The starting design was a 77-residue minibinder that lay across two patches of its target, a fibronectin type III domain-containing protein from Actinomycetota.

Target sequence: MGDRSVKLTYEIPAGVDHVVIKRRVRDGAEELAYSGNRNTFTDRGLSNGIEYRYVVICVNDAGDESAGVAIVLVPRRNLLRSPKDGARLRKAPKLAWARDAEASYYNAQLLRNGVKILSVWPKRPSYKLEKSWTFEGHKYKLKAGVYQWFVWPGYGPRAQVVYGQMLGSRSFRILG

Starting design: MRRREEFDFGDEEVEVEYEEDDEPSPHRIVGFSYVSFRPRGREPPPSVVFKLSRNARGFRFRSKSGRKVRFLLIPVD

Computed backbone of the complex, before any changes:
Amino acid sequence: MGDRSVKLTYEIPAGVDHVVIKRRVRDGAEELAYSGNRNTFTDRGLSNGIEYRYVVICVNDAGDESAGVAIVLVPRRNLLRSPKDGARLRKAPKLAWARDAEASYYNAQLLRNGVKILSVWPKRPSYKLEKSWTFEGHKYKLKAGVYQWFVWPGYGPRAQVVYGQMLGSRSFRILG
Amino acid sequence: MRRREEFDFGDEEVEVEYEEDDEPSPHRIVGFSYVSFRPRGREPPPSVVFKLSRNARGFRFRSKSGRKVRFLLIPVD
Repeated sequence: MGDRSVKLTYEIPAGVDHVVIKRRVRDGAEELAYSGNRNTFTDRGLSNGIEYRYVVICVNDAGDESAGVAIVLVPRRNLLRSPKDGARLRKAPKLAWARDAEASYYNAQLLRNGVKILSVWPKRPSYKLEKSWTFEGHKYKLKAGVYQWFVWPGYGPRAQVVYGQMLGSRSFRILG
Repeated sequence: MRRREEFDFGDEEVEVEYEEDDEPSPHRIVGFSYVSFRPRGREPPPSVVFKLSRNARGFRFRSKSGRKVRFLLIPVD
């Protein structure tokens, strides 16, 4: 089973009581997807490869609405292959994902506690993570803890900065 | 790369500054909406949907009137 879901994360400004998120499939009717004051929303039970249009509307305590912001999202099967999501590892893993036949390269990123600590551009659909590295002038080590990683396909020369949809995200844990 | 754009929302003229990266982000901002409330049945306030092609961060919203303006930021992907 693929991902079949989308997640929206948004910053709610002061003066807003709650947000309303409406969803439309192609040219269908808008449906209420969420109403509440959380800064994140996950929509599930969707069909992969289908465009879903979301409109995020701010509502004040008098019930007045803002114009809203429209976003088109496409749920997609997670195309990351290894390590398994949530894998518990004693050694630095080889990160691997499904090949995109049209990609010229990929961008793979590693995050810890929401902070990007590595960004690389392999040409193969894999990257062997090292025990230590330098990123943006700082030295990092692959310490015990939980990491998240993400991959995007890149098309054409890297200097043109053309990326496709994210292939997926996964987490792994490095054991102490 | 620093970007600067001006928008006229009717009741406010706002300068928006942000920095755009040359790589993607799992929390990429794709748009923003000027938060201004109006009673139902009246002309809706102007709103700008602003698709950013790359990761953008460091948003600053500066009104010409000096009033505090509010924006909703929407990440994508």

Computation, not experiment, underlay every structure and binding outcome described here.

On one patch, the binder strand containing L72 and I74 paired with target E11 and covered target P13, V56, C58, V69 and I71, while binder F37 nestled among target V16, C58, V59, N60, D64 and E65. On the other, a binder loop set P24 and P26 against target W152 and neighbouring aromatics, and binder E23 formed a salt bridge with target K116.

Trial 1 introduced F37Y-type and branched substitutions, F37→Y and L72→I, and the binder's predicted hold loosened. The variant could not be placed reliably. Both original side chains touched target C58, so the added hydroxyl or shifted branch may have fitted poorly there.

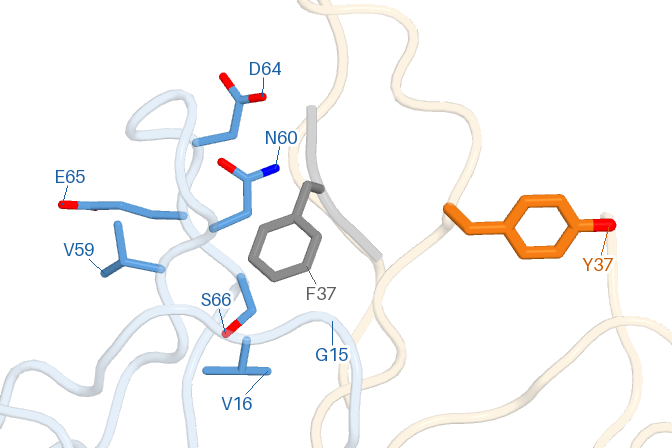
F37→Y overlaid on the earlier pose, with the old side chain gray, the new one orange, and target residues including V16, N60 and E65 blue. The close-ups each come from a single predicted structure, whose polar contacts are dashed; some don't hold up in repeat predictions, and the text doesn't count them.

With P26→A, F32→L and V35→W in place in trial 2, predicted binding fell. No dependable pose emerged. Alanine may have covered target F150 and W152 less well than proline, or tryptophan may have crowded target C58.

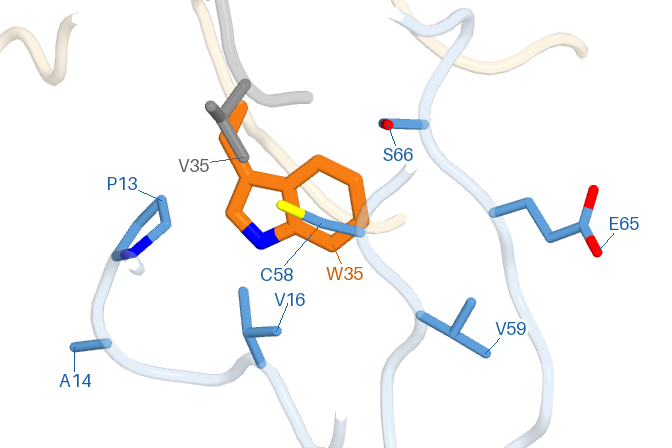
V35→W near target P13, V16 and C58.

Carrying P24→L, P26→S and F71→R, the modelled complex in trial 3 appeared less stable than the starting one. Its geometry was uncertain, but both prolines had rested on target aromatic rings, a favourable pairing that may have been lost.

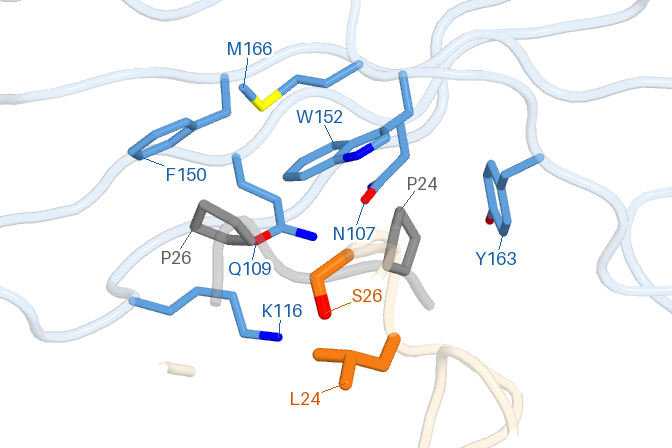
P24→L and P26→S overlaid on the earlier pose, near target F150, W152 and Y163.

Under F37→V and L72→M in trial 4, interaction was predicted to be disfavoured. The new contacts could not be assigned, though valine was plausibly too small to span the site that phenylalanine had filled.

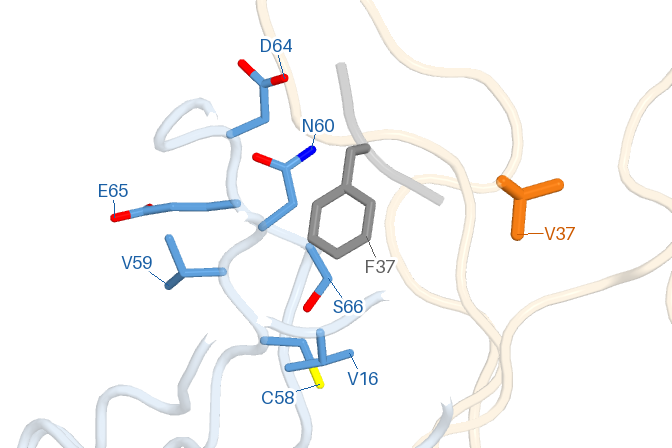
F37→V overlaid on the earlier pose, near target V16, C58 and E65.

The trial 5 variant, F32→Y, P39→Y and L73→I, was expected to bind less avidly than the starting design. Binder L73 had made a backbone hydrogen bond with target E11, while the other two only grazed the target. Without a trustworthy pose, the cause remained unclear.

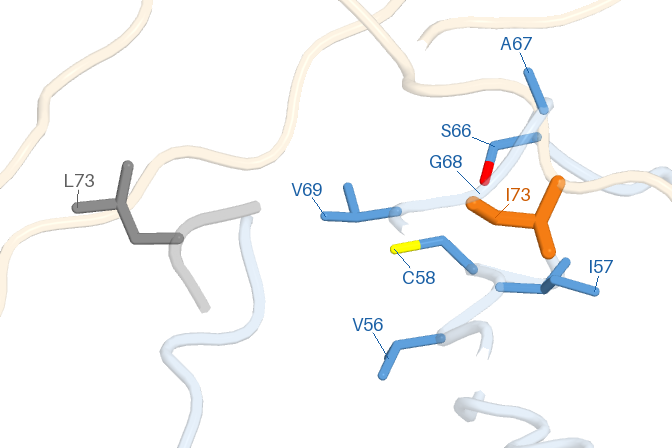
L73→I overlaid on the earlier pose, with target V56, C58 and V69.

In trial 6, S36→Q, R38→Y and E43→R seemed to help predicted binding, and this variant became the current lead. Where binder R38 had merely brushed target D64, Y38 paired its backbone with target E65 and lay against S66, perhaps securing the loop around binder F37. Binder Q36 stayed peripheral and R43 made no persistent contact, but no mutation was tested alone.

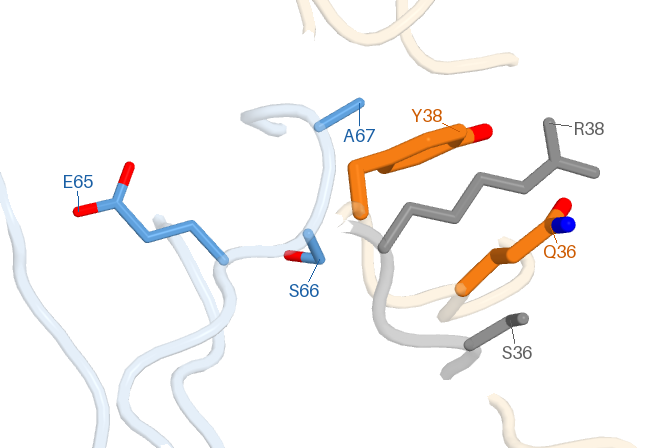
R38→Y and S36→Q beside target E65, S66 and A67.

When E23→Y, F37→I and R54→S were present in trial 7, the predicted hold loosened greatly. No reliable placement was found. Losing the charge facing target K116, the ring beside target C58 or the contact with target V161 could each have contributed.

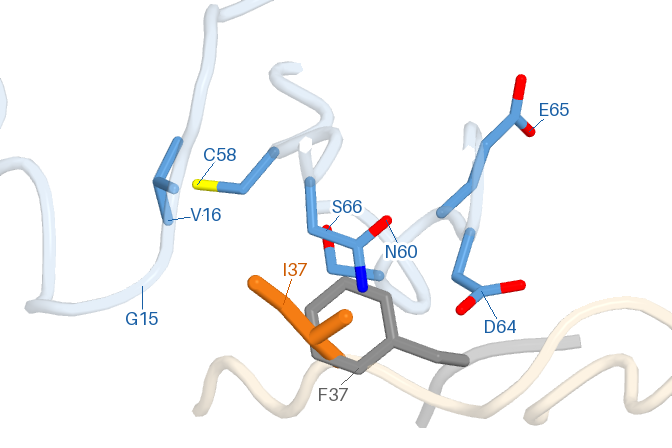
F37→I among target V16, C58, N60 and E65.

With P39→E, P45→L and R70→K in trial 8, computed binding fell sharply, and the pose was undetermined. Binder R70 had lain on target P13 and hydrogen-bonded to the backbone of A14, which lysine may not have reproduced. The prolines scarcely met the target but may have shaped their loop.

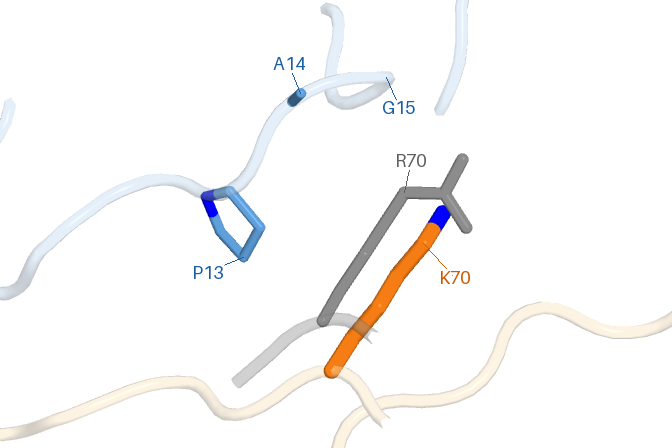
R70→K beside target P13, A14 and G15.

Carrying E23→L, P24→M and I74→L, the modelled complex in trial 9 appeared far less stable than the current lead. It had no well-defined arrangement. Leucine could not keep the salt bridge to target K116, and the other mutations may have disturbed packing on target W152 and V69.

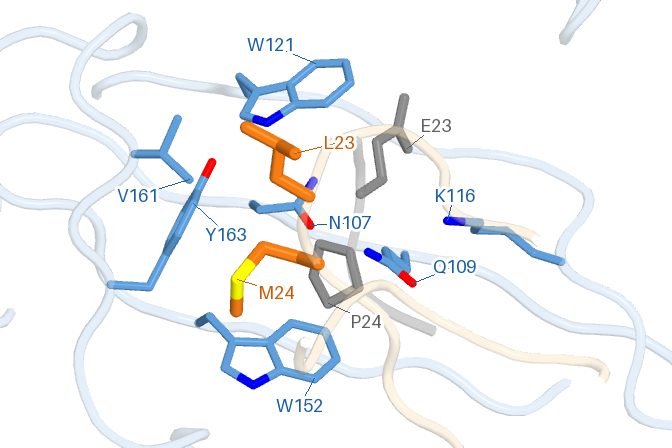
P24→M and E23→L near target K116, W121, W152 and Y163.

Under N55→R and P75→S in trial 10, interaction was predicted to be strongly favoured, and both were carried forward. Binder P75 had only leaned on target T9, whereas S75 hydrogen-bonded to its backbone. Serine has the amide hydrogen that proline lacks, which probably extended the strand pairing. Binder R55 also reached target V161, unlike N55, so the credit could not be divided.

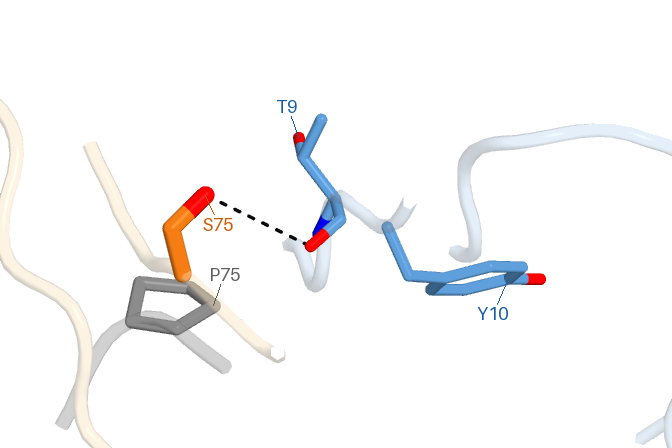
P75→S alongside target T9 and Y10.

The trial 11 variant, P24→L and S25→I, was expected to bind less avidly than the current lead. Leucine still touched target W152 and Y163, but the backbone hydrogen bond to target Q109 disappeared, and binder position 25 stayed marginal. Proline's rigidity may have positioned this loop.

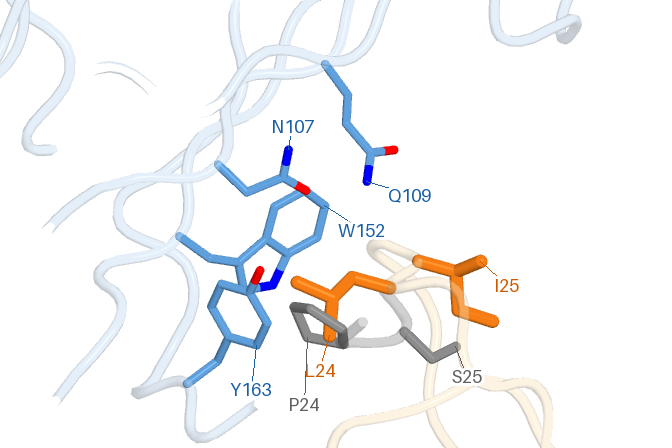
P24→L and S25→I near target Q109, W152 and Y163.

In trial 12, F71→D, L72→G and V76→T seemed to hurt predicted binding severely. Glycine gave up leucine's contacts with target V56 and C58, probably leaving a hydrophobic gap and a floppier strand. Binder D71 hardly touched the target, while T76 kept its contact with target L73 and added a backbone bond to M1.

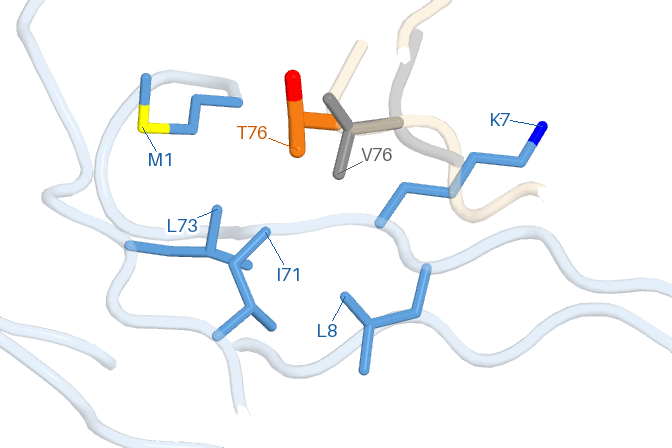
V76→T near target M1, L8 and L73.

Once E23→D and P26→R were present in trial 13, the predicted hold loosened. Aspartate kept the salt bridge to target K116 but lost S119 and W121. Arginine abandoned proline's contacts with target F150 and W152, suggesting that a long charged chain suited those rings poorly.

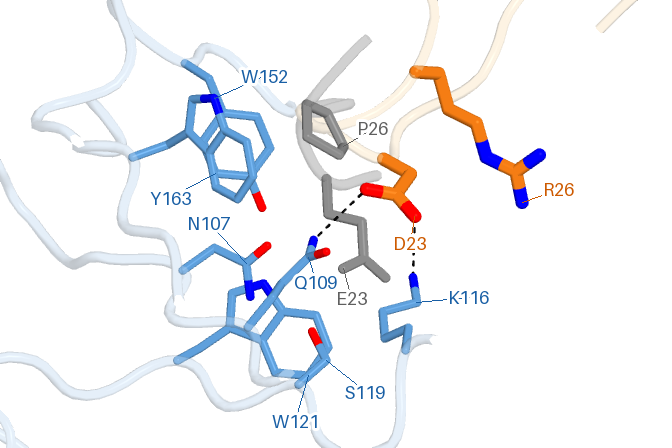
E23→D and P26→R with target Q109, K116 and W152.

With F32→L, F37→Y and R54→M in trial 14, computed binding fell steeply. Tyrosine gained a hydrogen bond to the backbone of target G15 and retained most of phenylalanine's contacts, though not target V16. Binder L32 remained marginal, and M54 settled on target Y163. These modest changes did not explain so large a loss.

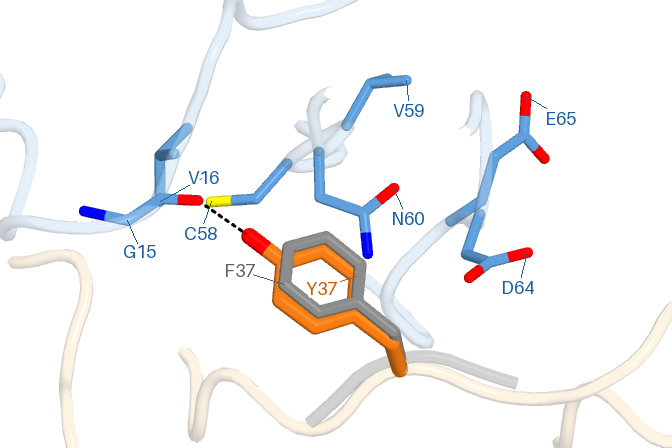
F37→Y among target G15, V16, C58 and E65.

Carrying E23→D and S25→Q, the modelled complex in trial 15 appeared more stable than the current lead, and replaced it. Aspartate kept target K116, S119 and W121 while losing Q109, and glutamine, like serine, only skimmed target W152. The retained binder P26 gained target L111. By comparison, P26→R was the likelier liability in trial 13.

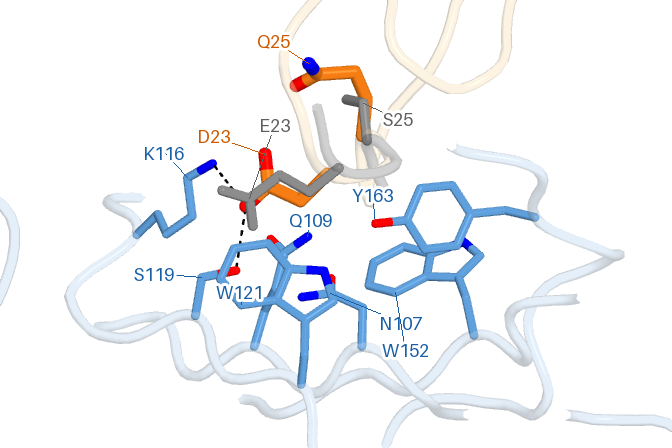
E23→D and S25→Q near target K116, S119, W121 and W152.

Under D23→Q, G31→Y and V48→S in trial 16, interaction was predicted to be strongly disfavoured. Glutamine replaced the salt bridge to target K116 with a hydrogen bond. Binder Y31 met target I71 as binder V30 lost it, and position 48 lost its faint touch on target A70. The missing charge or the rearranged packing may have been responsible.

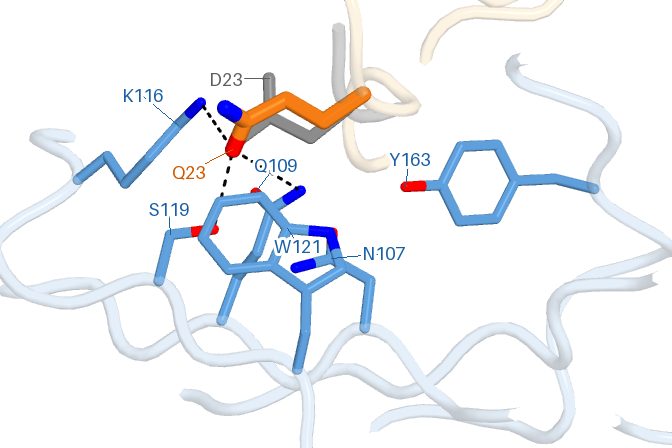
D23→Q beside target Q109, K116 and S119.

The trial 17 variant, D23→Q, G31→Y and P39→R, was expected to bind less avidly than the current lead. Again the salt bridge vanished and binder Y31 took over target I71 from binder V30, while position 39 stayed peripheral. The repetition implicated the two shared mutations without separating them.

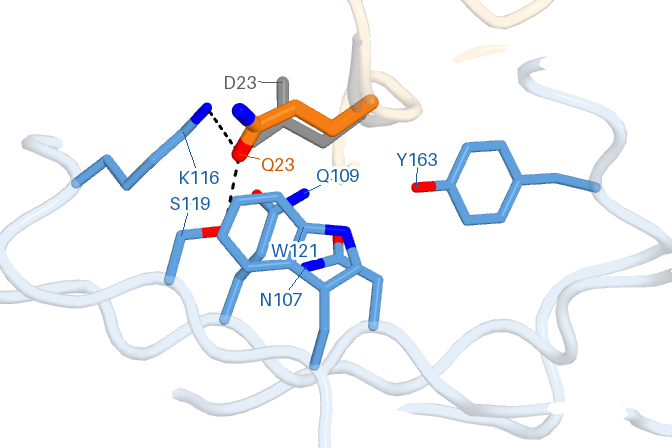
D23→Q beside target K116, S119 and W121.

In trial 18, P39→R, V48→S and D77→E seemed to help predicted binding, and all were kept. Binder D77 had scarcely reached the target, whereas the longer E77 hydrogen-bonded to target Q148 and S169, rested on F150 and paired its backbone with M1. Binder positions 39 and 48 stayed marginal, so glutamate offered a plausible explanation, though it was not isolated.

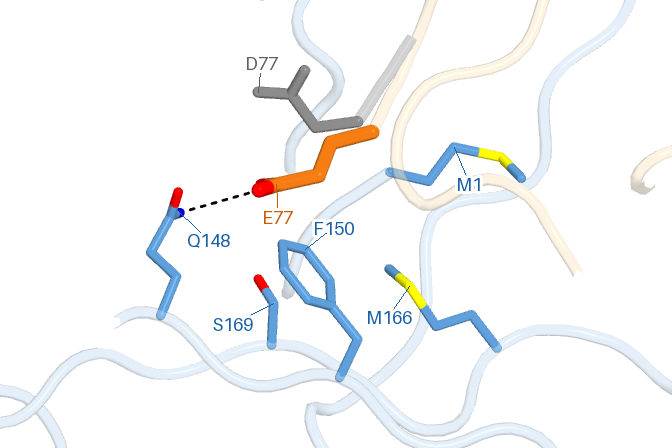
D77→E with target M1, Q148, F150 and S169.

The trial 18 design was the best overall, with a confidently modelled interface and far better predicted binding than the start.

Final design: MRRREEFDFGDEEVEVEYEEDDDPQPHRIVGFSYVQFYRRGRRPPPSSVFKLSRRARGFRFRSKSGRKVRFLLISVE

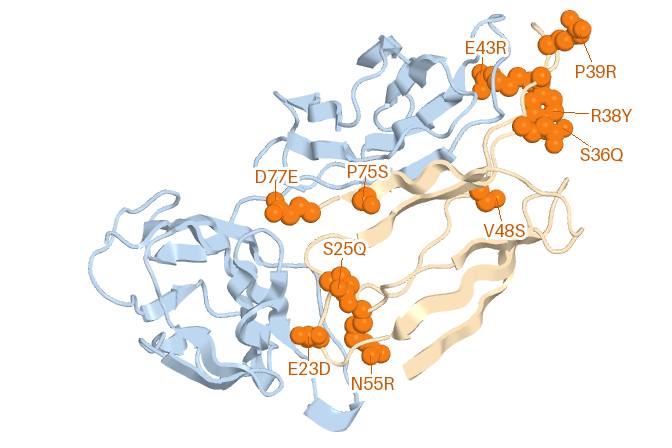
The final complex, with the target pale blue, the binder pale orange and side chains that differ from the start as orange spheres.

Against this target, the predictions favoured a binder strand with aliphatic L72 and I74 over target V56 and V69, R70 beside target A14, and a backbone at position 75 free to bond with target T9. They favoured phenylalanine at binder position 37, with neighbouring Y38 paired to target E65, which binder R43 also engaged through a salt bridge in the final model. On the other patch, they favoured binder prolines at 24 and 26 against the target's aromatic rings, an acidic residue at 23 facing target K116, and a glutamate at 77 reaching target Q148 and S169.

Variants fared worse when they neutralised binder position 23, replaced P24, P26, F37 or L72, or put tyrosine at 31, even when they gained hydrogen bonds. Because mutations always came in groups, each of these preferences remained an inference.